# Reading an antibody interface, one mutation at a time

The target is an ABM domain-containing protein from Desulfovibrio, and the binder is an antibody Fv, a VH domain paired with a VL domain. Structures and binding effects alike are computed here; none has been measured.

Target sequence: MIILTATIQASKGKEKELEKALLYMVTETAKEERVLEYRFHKSTNNSGSFLFYEKYSDQEIFDAHANSPHFKSTVKKISDMLAAEPIMTTYEFIAGIPESN
Starting design: VH: QVQLVQSGAEVKKPGSSVKVSCKASGGNFRLMSIGWVRQAPGQGLEWVGSVLIFWELLNYARKFQGRVTITADKSSNIAYMELTSLRFEDTAVYYCARRISTRSSSSGSIITRRLAVWGQGTTVTVSS VL: QSALTQPPSASGSPGQSVTISCTGTYNDDEYYDFVSWYQQHAGKVPKLMIFETSKRPSGVPDRFSGSKSGNTASLTVSGLQAEDEADYYCSSLEFGKRRQVFGGGTKLTVL

Predicted structure:
């Protein structure tokens, strides 16, 4: 189980362009059968700041995502839209609340 | 703890190439950003470039654009810096360092950077 | 591109305080906000002393402090000791770019 967040900051003036490119990433990642969660968020406080919450079944699936055509093409497309390198942090699941049906 | 161990000293002729290695132990190499800094004899620190390994996201200093290639081998946990068309002025100690980026707690959107862990350095001497 | 400007040298006697400046040059394409500082003893690898302008990593003595006013960052070494004799470099990020820059370095001599 691989659980991580990715924080991505747009360069000034590139906020909408970056958002659109990252939304495409969500659409394509939805086709990857073994990606368990892939949630895209926009910050309400910090313009052009985005958060991915990601969950993969194992390291092989995580590496396969990184090697996918849509990941590689998106990285090339957005490389000039970024104010900083993306920040990735991994997590261990400790506890959660049950979901209501 | 992350440790960085670099390849040994090299003596090269002008016009040749050098490829310096930087092996990481500890931490999660795939998620690291590795930067390269050089220091000519008696001179200050000079930024060469970096790679965010998982993304293969590259950043090269303008001075080295076209002559430097930074890569990483995820399976061996080794980052590389290759410098081509070597000149006398390229004689230096070359360091790799782990670059850490964090969000500023005061602004939330500004991402700060630091070179927290350094390799021991690799001396490259360019001479005839 | 603009560079970070440091004085080439600084000196002080044991027990005194010394401040090393790092001044950015603002131009149309460049601006920087946060500074890190590195200490390098002769023949040794650089060591991170200050990051995010004023924060110390674990294991760095609190006699090392950092601040910033306008485009000038400062490293202050209080209670100066012989072991503080080293070269000190500031570093920052070019605004809107992923490239780092270093100051020219300051040789601190303990008299």
């Amino acid at each position: 189980m691989i659980i991580l967040t990715a924080t991505i900051q747009a360069s000034k003036g590139k906020e909408k362009e970056l958002e659109k490119a990252l939304l495409y990433m969500v659409t394509e990642t939805a086709k990857e059968e073994r990606v368990l969660e892939y949630r895209f968020h926009k910050s309400t406080n910090n313009s052009g700041s985005f958060l991915f919450y990601e969950k993969y079944s194992d390291q092989e699936i995580f590496d396969a995502h990184a090697n996918s055509p849509h990941f590689k093409s998106t990285v090339k497309k957005i490389s000039d839209m970024l104010a900083a390198e993306p920040i990735m942090t991994t997590y261990e699941f400790i506890a959660g609340i049950p979901e209501s049906n | 703890q992350v440790q960085l161990v670099q390849s040994g000293a090299e003596v090269k002729k002008p016009g040749s190439s050098v490829k310096v290695s930087c092996k990481a132990s500890g931490g999660n190499f795939r998620l690291m950003s590795i930067g390269w800094v050089r220091q000519a004899p008696g001179q200050g620190l000079e930024w060469v470039g970096s790679v965010l390994i998982f993304w293969e996201l590259l950043n090269y200093a303008r001075k080295f654009q076209g002559r430097v290639t930074i890569t990483a081998d995820k399976s061996s946990n080794i980052a590389y810096m290759e410098l081509t068309s070597l000149r006398f002025e390229d004689t230096a100690v070359y360091y790799c360092a782990r670059r850490i980026s964090t969000r500023s707690s005061s602004s939330g959107s500004i991402i700060t950077r630091r070179l927290a862990v350094w390799g021991q350095g690799t001396t490259v001497t360019v001479s005839s | 591109q603009s560079a970070l400007t440091q004085p080439p040298s600084a000196s002080g006697s044991p027990g005194q305080s010394v401040t090393i400046s790092c001044t950015g040059t603002y131009n149309d394409d460049e601006y920087y906000d946060f500074v890190s500082w590195y200490q390098q003893h002769a023949g040794k690898v650089p060591k991170l002393m200050i990051f995010e302008t004023s924060k110390r990593p674990s294991g760095v003595p609190d006699r090392f402090s950092g601040s910033k006013s306008g485009n000038t960052a400062s490293l202050t070494v209080s209670g100066l000791q012989a072991e503080d004799e080293a070269d000190y470099y500031c570093s920052s990020l070019e605004f809107g770019k992923r490239r780092q820059v270093f100051g020219g370095g300051t040789k601190l001599t303990v008299l």

Prefixes H: and L: mark the binder's heavy and light chains, and residues are numbered sequentially along each chain.

In the starting model, the heavy chain does most of the work. H:Phe54 and H:Trp55, in CDR-H2, pack on a greasy patch that includes target Phe62, Phe71 and Met88. Beside it, H:Arg30 forms a salt bridge with target Asp63. H:Ser33 and H:Arg99 both engage target Glu85, while CDR-H3 reaches target Asn46, Ser49, Ala84 and Ile87. The light chain contributes mainly L:Arg98, near target Ser79, Ala83 and Ala84.

Each candidate below is compared with the template, meaning the best design so far.

## H:Arg30Asn/L:Gly96Ser

What happens when a long, charged CDR-H1 residue becomes a short, neutral one, while a CDR-L3 glycine becomes serine?

Prediction: the modelled interaction gets much weaker, so the template stays as it is. H:Arg30 packs on target Gln59 and Asp63 and forms a salt bridge with Asp63; H:Asn30 keeps only a hydrogen bond to Asp63 and packs on Phe62 instead. Losing the positive charge beside an acidic residue is a likely factor. Position L:96 has no steady target contact before or after, but its share cannot be separated.

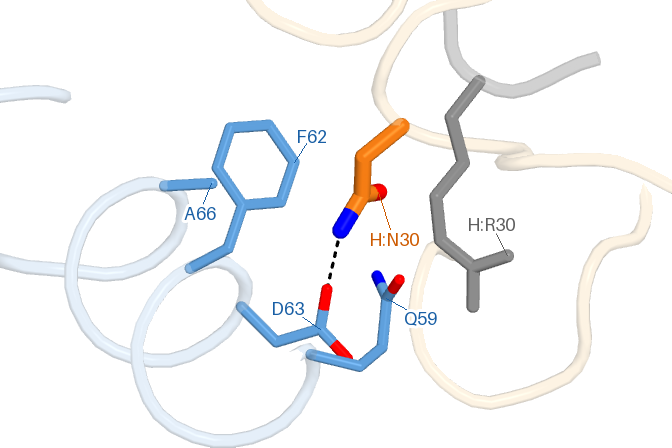
H:Arg30Asn, old side chain gray and new one orange, with target Gln59, Phe62, Asp63 and Ala66 in blue. Here and below, any dashes link polar atoms that lie close in one sampled model; the description keeps to bonds found in a majority of the models.

## L:Gly96Asn

Does a larger, polar side chain at this CDR-L3 position help by itself?

Prediction: this candidate is expected to destabilize the complex, and it is set aside. Neither glycine nor asparagine steadily touches the target. Elsewhere, H:Arg113 even gains a salt bridge with target Glu85, so the contacts do not explain the loss.

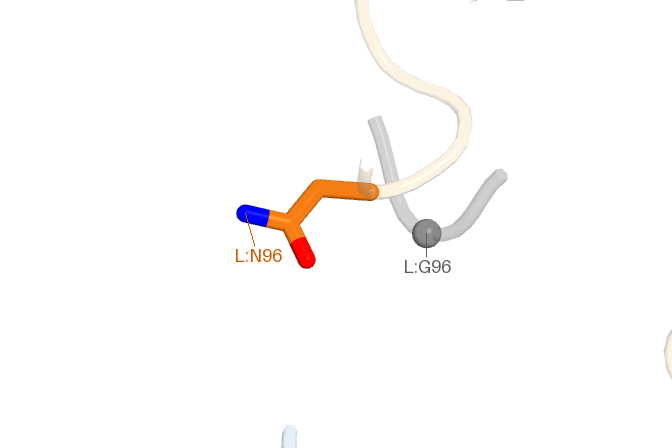
L:Gly96Asn, with the old binder laid onto the new pose and no target residue close enough to be drawn.

## H:Leu31Thr/L:Phe95Leu

Can CDR-H1 trade a greasy leucine for a smaller, more polar threonine, as CDR-L3 swaps phenylalanine for leucine?

Prediction: the pair is expected to stabilize the complex, and both mutations enter the template. H:Leu31 packs on target Phe62, Met88 and Thr90, whereas H:Thr31 keeps only Met88. H:Trp55 adds packing on target Ile78. Position L:95 has no steady target contact in either version. Fewer direct contacts at H:31 do not readily explain a gain, and the two mutations are not tested apart.

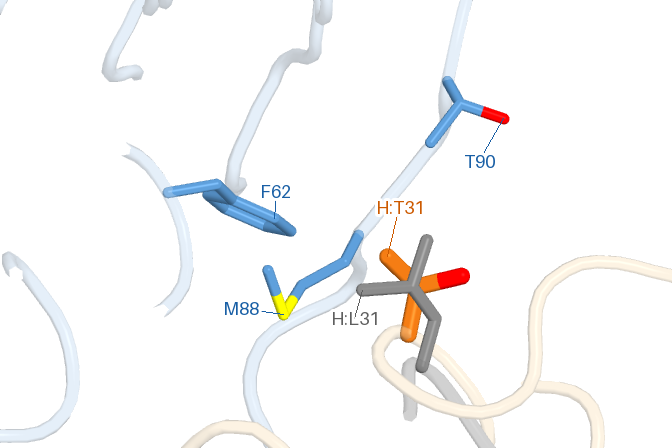
H:Leu31Thr, shown with target Phe62, Met88 and Thr90.

## H:Ser50Lys

Would a long, positively charged side chain in CDR-H2 improve on a small serine?

Prediction: the modelled interaction becomes far weaker, and serine remains in the template. H:Ser50 only grazes target Glu85, while H:Lys50 forms a salt bridge with it. H:Trp55 gains packing on target Met25 but loses Ile78, and H:Arg103 gains a hydrogen bond to Gln9. The new contacts look favorable, so the cost lies outside them; lysine's much greater bulk is one possible source.

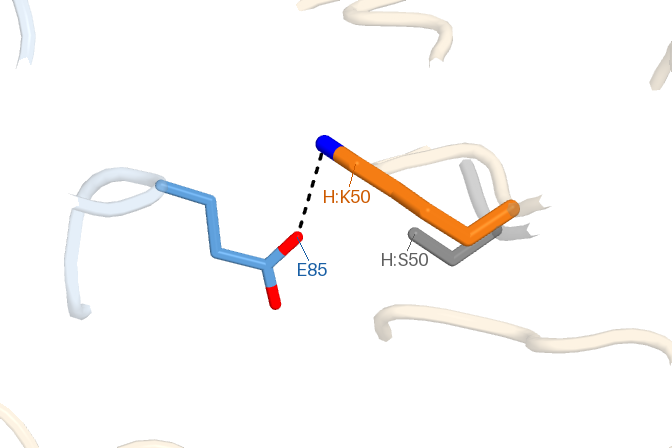
H:Ser50Lys, shown with target Glu85.

## H:Leu57Ile/L:Tyr31Pro

How does the template respond to a reshaped greasy side chain in CDR-H2 and a proline in CDR-L1?

Prediction: the complex is strongly destabilized in the model, and neither mutation is kept. H:Leu57 packs on target Ser79 and Glu85; H:Ile57 packs on Pro86 instead. Position L:31 lacks steady target contact throughout. Hydrogen bonds from H:Ser33 to Glu85 and from L:Arg98 to the backbone of Ser79 disappear, as does H:Arg30's packing on Gln59. H:Asn28 gains a hydrogen bond to Gln59, and H:Thr31 gains packing on Phe62. The losses fit a poorer interface, but which mutation causes them is unclear.

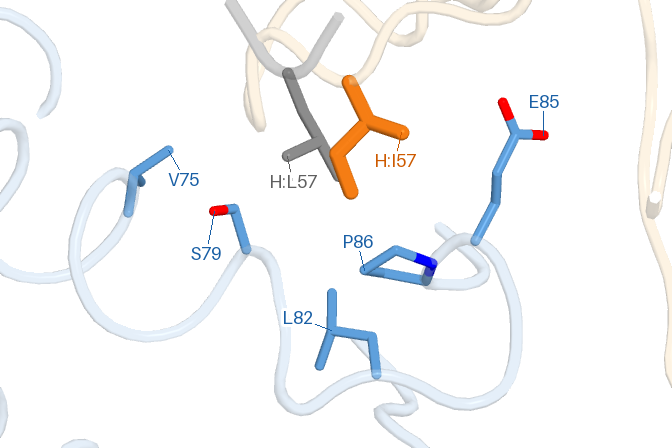
H:Leu57Ile, shown with target Val75, Ser79, Leu82, Glu85 and Pro86.

## H:Phe54Tyr

What does adding one hydroxyl to an aromatic ring in CDR-H2 do?

Prediction: the modelled interaction gets stronger, and H:Tyr54 joins the template. Both rings pack on target Phe62, Ala66, Phe71 and Met88. Tyrosine gives up packing on His65 but gains hydrogen bonds to the backbone of Phe62 and Ala66. The likely benefit is polar bonding added to a ring that stays largely buried among the same neighbors.

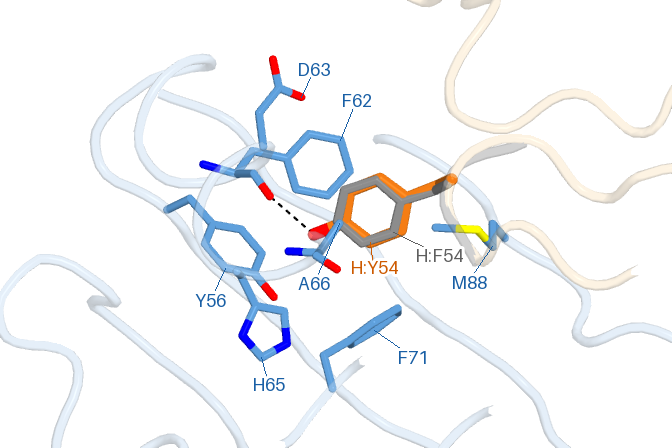
H:Phe54Tyr, shown with target Tyr56, Phe62, Asp63, His65, Ala66, Phe71 and Met88.

## H:Arg30Lys/H:Ile111Leu

Is it enough to preserve the charge in CDR-H1 and the greasy character in CDR-H3?

Prediction: the binding is expected to weaken, leaving the template unchanged. H:Lys30 retains the salt bridge with target Asp63 and packing on Gln59, but loses Phe62. H:Leu111 retains Gln9 and Ala84, but loses Ile87. Both positions give up some packing, which may account for the result; the pair does not show which loss matters more.

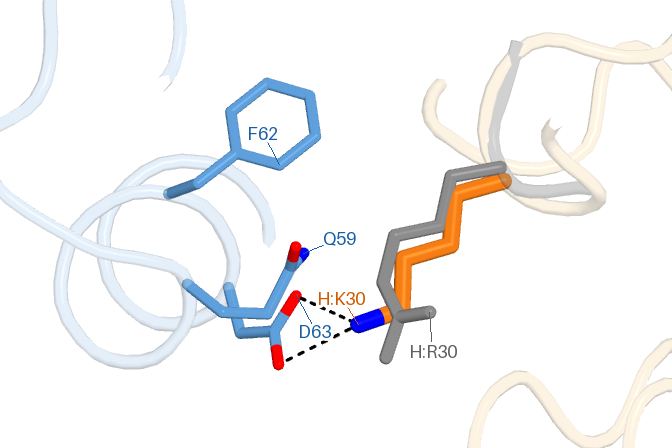
H:Arg30Lys, shown with target Gln59, Phe62 and Asp63.

## H:Tyr54Phe/H:Ile100Leu

Can the CDR-H2 hydroxyl be removed again if a CDR-H3 isoleucine becomes leucine?

Prediction: this candidate is predicted to destabilize the complex, so H:Tyr54 and H:Ile100 stay. H:Phe54 regains packing on target His65 but loses the hydrogen bonds to the backbone of Phe62 and Ala66. Position H:100 makes no steady target contact either way. The loss agrees with the gain from H:Phe54Tyr alone, suggesting that the hydroxyl is useful, though H:Ile100Leu may contribute.

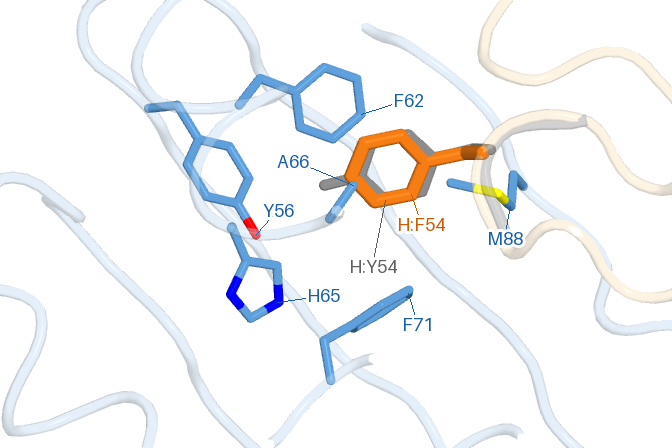
H:Tyr54Phe, shown with target Tyr56, Phe62, His65, Ala66, Phe71 and Met88.

## L:Gly96Asn on the updated template

Does the earlier CDR-L3 mutation behave the same way now that the surrounding design has changed?

Prediction: the modelled binding is essentially unchanged, and glycine is retained. As before, neither residue has a steady target contact. The effect of this mutation seems to depend on the template, for reasons the contacts do not reveal.

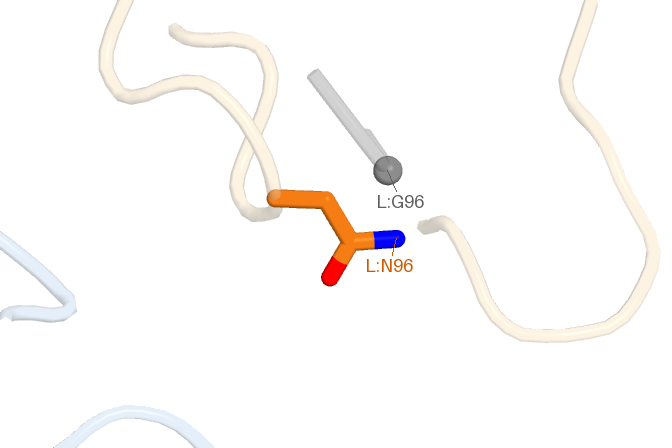
L:Gly96Asn on the updated template, with no target residue close enough to be drawn.

## H:Tyr54Ile/H:Arg113Ile

Can a greasy, non-aromatic side chain replace the CDR-H2 tyrosine while a CDR-H3 arginine also becomes isoleucine?

Prediction: the complex is expected to be about as stable as before, and the template does not change. H:Ile54 still packs on target Phe62, Ala66 and Met88, but loses Phe71 and both backbone hydrogen bonds. H:Arg113 only brushes Ala84, and H:Ile113 has no steady contact. New packing by H:Leu52 on Met88 and H:Ser109 on Asn46 may offset the losses. The result does not show that isoleucine alone would match tyrosine.

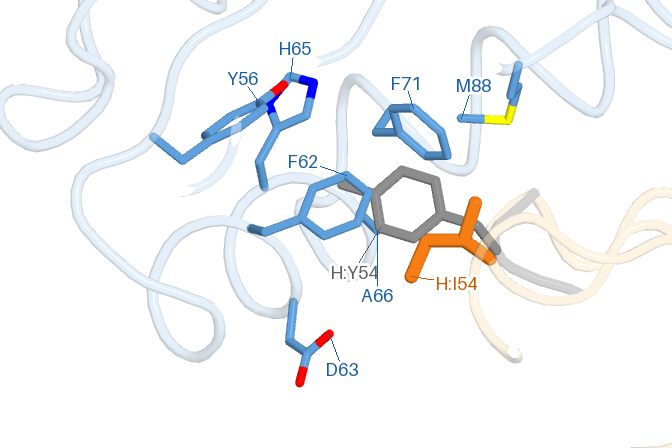
H:Tyr54Ile, shown with target Tyr56, Phe62, Asp63, His65, Ala66, Phe71 and Met88.

## H:Arg103Gln

Does this CDR-H3 position need a positive charge, or will a neutral polar side chain do?

Prediction: there is little change in the modelled interaction, and arginine stays. H:Arg103 hydrogen-bonds to target Gln9 and Ser49; H:Gln103 only grazes Thr7, Ser49 and Ile87. H:Ile111 also loses packing on Ile87, while the backbone of H:Ser107 gains a hydrogen bond to Asn46. That new bond may partly compensate, and the charge at H:103 does not appear essential.

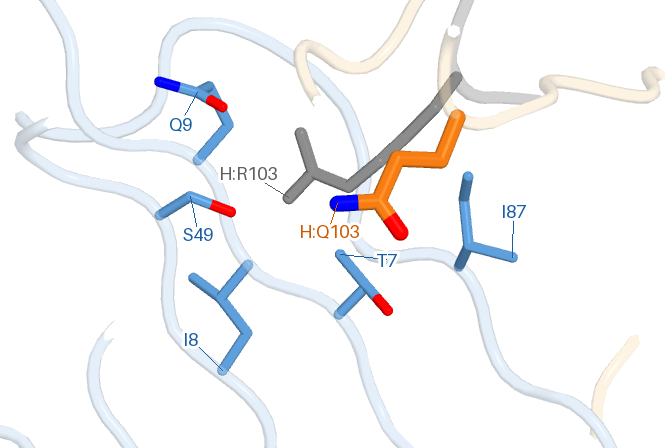
H:Arg103Gln, shown with target Thr7, Ile8, Gln9, Ser49 and Ile87.

## H:Arg30Thr/H:Ile111Thr

What if small, neutral threonine replaces both the CDR-H1 arginine and the CDR-H3 isoleucine?

Prediction: the modelled interaction gets much weaker, and both original residues remain. H:Thr30 keeps packing on target Phe62 but loses Gln59 and the salt bridge with Asp63. H:Thr111 keeps Ile87 but loses Gln9 and Ala84. H:Tyr54 loses both backbone hydrogen bonds, and H:Thr31 exchanges Met88 for Phe62 and Thr90. H:Asn28 gains a hydrogen bond to Gln59. Lost charge and lost greasy surface both plausibly contribute, in unknown proportions.

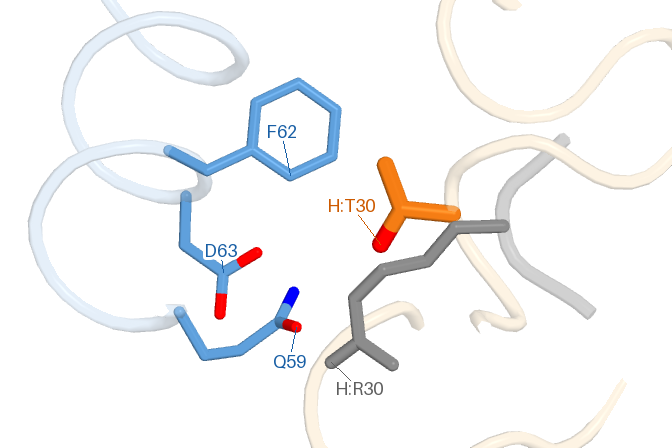
H:Arg30Thr, shown with target Gln59, Phe62 and Asp63.

## H:Gly108Ser

Does a small polar side chain improve a CDR-H3 glycine?

Prediction: the complex is expected to hold together about equally well, and glycine is kept. H:Gly108 lightly touches target Gln9 and Asn46. In H:Ser108, the backbone, not the new side chain, hydrogen-bonds to Asn46. This added bond brings no clear predicted benefit.

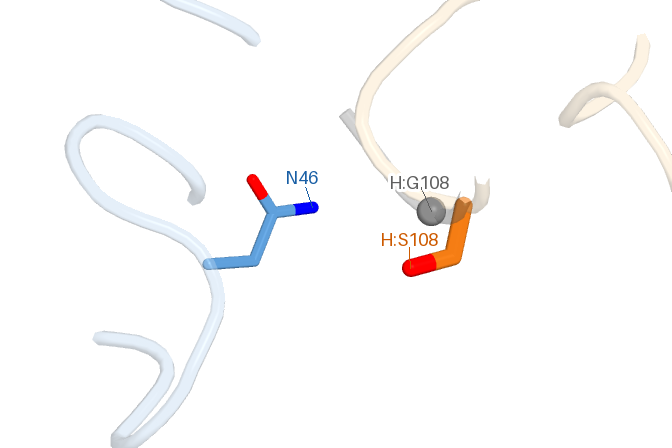
H:Gly108Ser, shown with target Asn46.

## H:Tyr54Trp

Would a larger aromatic ring fill the CDR-H2 site better than tyrosine?

Prediction: the mutation is predicted to destabilize the complex strongly, so tyrosine stays. H:Trp54 still packs on target Phe62, Ala66 and Met88 and adds Asp63, but loses Phe71 and both backbone hydrogen bonds. H:Leu57 gains packing on Val75. Tryptophan's extra size probably suits this site poorly.

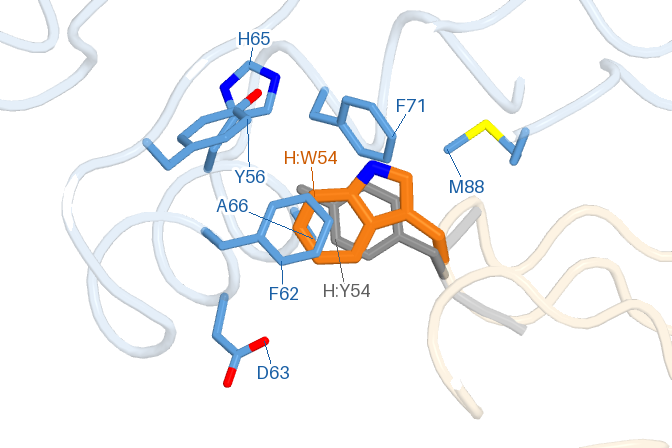
H:Tyr54Trp, shown with target Tyr56, Phe62, Asp63, His65, Ala66, Phe71 and Met88.

## H:Thr102Ser

Does removing a methyl group from this CDR-H3 side chain matter?

Prediction: the modelled binding stays level, and threonine remains in the template. Both residues make only light contact with target Ile87, which fits the small effect of a small change.

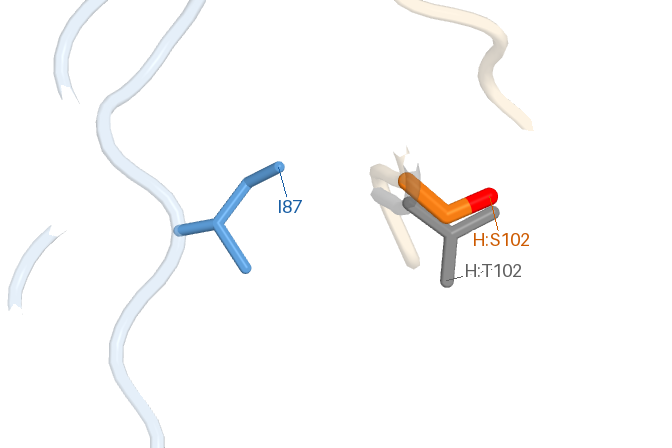
H:Thr102Ser, shown with target Ile87.

## H:Asn28Asp/H:Tyr54Glu

Can two acidic residues work here, one in CDR-H1 and one at the CDR-H2 aromatic position?

Prediction: the complex becomes much less stable in the model, and neither mutation is adopted. H:Asn28 barely meets target Thr90, while H:Asp28 hydrogen-bonds to it. H:Glu54 keeps packing on Phe62 and Met88 but loses Ala66, Phe71 and both backbone hydrogen bonds. H:Arg30 also loses Gln59. A negative charge is probably a poor match for the greasy surroundings of H:54, although the mutations are not separated.

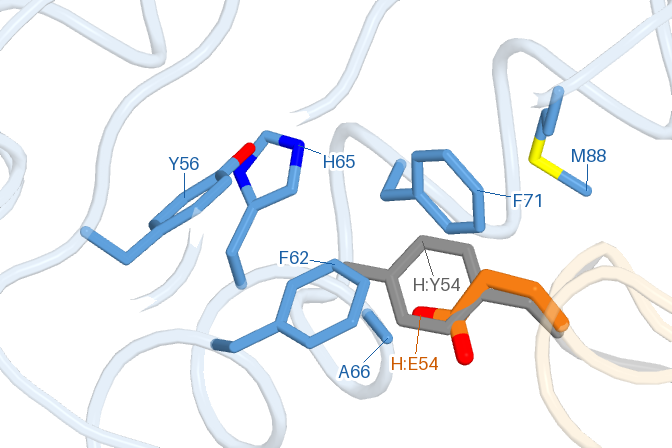
H:Tyr54Glu, shown with target Tyr56, Phe62, His65, Ala66, Phe71 and Met88.

## The best design

The best design carries H:Leu31Thr, H:Phe54Tyr and L:Phe95Leu. Its modelled interaction is much stronger than that of the starting design.

Final design: VH: QVQLVQSGAEVKKPGSSVKVSCKASGGNFRTMSIGWVRQAPGQGLEWVGSVLIYWELLNYARKFQGRVTITADKSSNIAYMELTSLRFEDTAVYYCARRISTRSSSSGSIITRRLAVWGQGTTVTVSS VL: QSALTQPPSASGSPGQSVTISCTGTYNDDEYYDFVSWYQQHAGKVPKLMIFETSKRPSGVPDRFSGSKSGNTASLTVSGLQAEDEADYYCSSLELGKRRQVFGGGTKLTVL

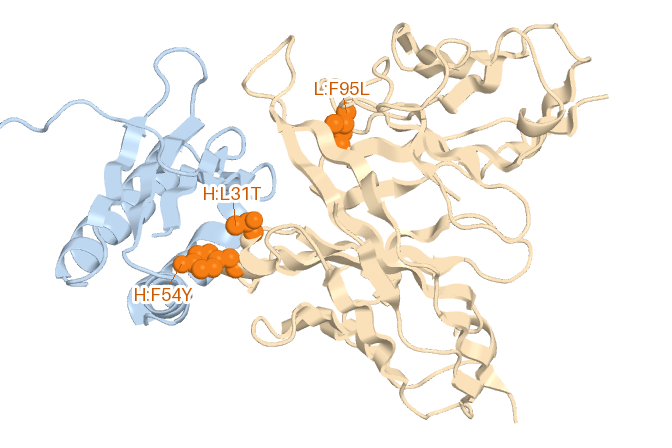
The whole final complex, with the target pale blue, the binder pale orange and the side chains that differ from the start as orange spheres.

## What this target wants from a binder

The predictions favor a heavy-chain-led interface built around a greasy patch with polar anchors at its edges. At H:54, tyrosine suits target Phe62, Ala66, Phe71 and Met88 while bonding to the backbone of Phe62 and Ala66. Phenylalanine is weaker and tryptophan much weaker; glutamate also fares badly, though in a pair. Isoleucine holds level only alongside H:Arg113Ile. H:Trp55 packs broadly on the same patch, but no replacement is tested.

At H:30, arginine is the best choice seen, pairing with target Asp63 and packing on Gln59 and Phe62. Lysine, asparagine and threonine all accompany losses, but each arrives with another mutation. At H:111, isoleucine is likewise favored over leucine and threonine, with the same doubt. H:Thr31 is worth keeping with L:Leu95, since their effects are not separated.

Near target Glu85, more charge is not automatically better: H:Ser50Lys gains a salt bridge yet is predicted to bind much less well. Leucine at H:57 is the safer choice, although isoleucine is tried only with L:Tyr31Pro. H:102, H:103 and H:108 tolerate the single changes tested, while L:96 offers no reliable gain. The broad lesson is to protect the greasy core and its well-placed polar partners, and to avoid oversized or acidic side chains at H:54.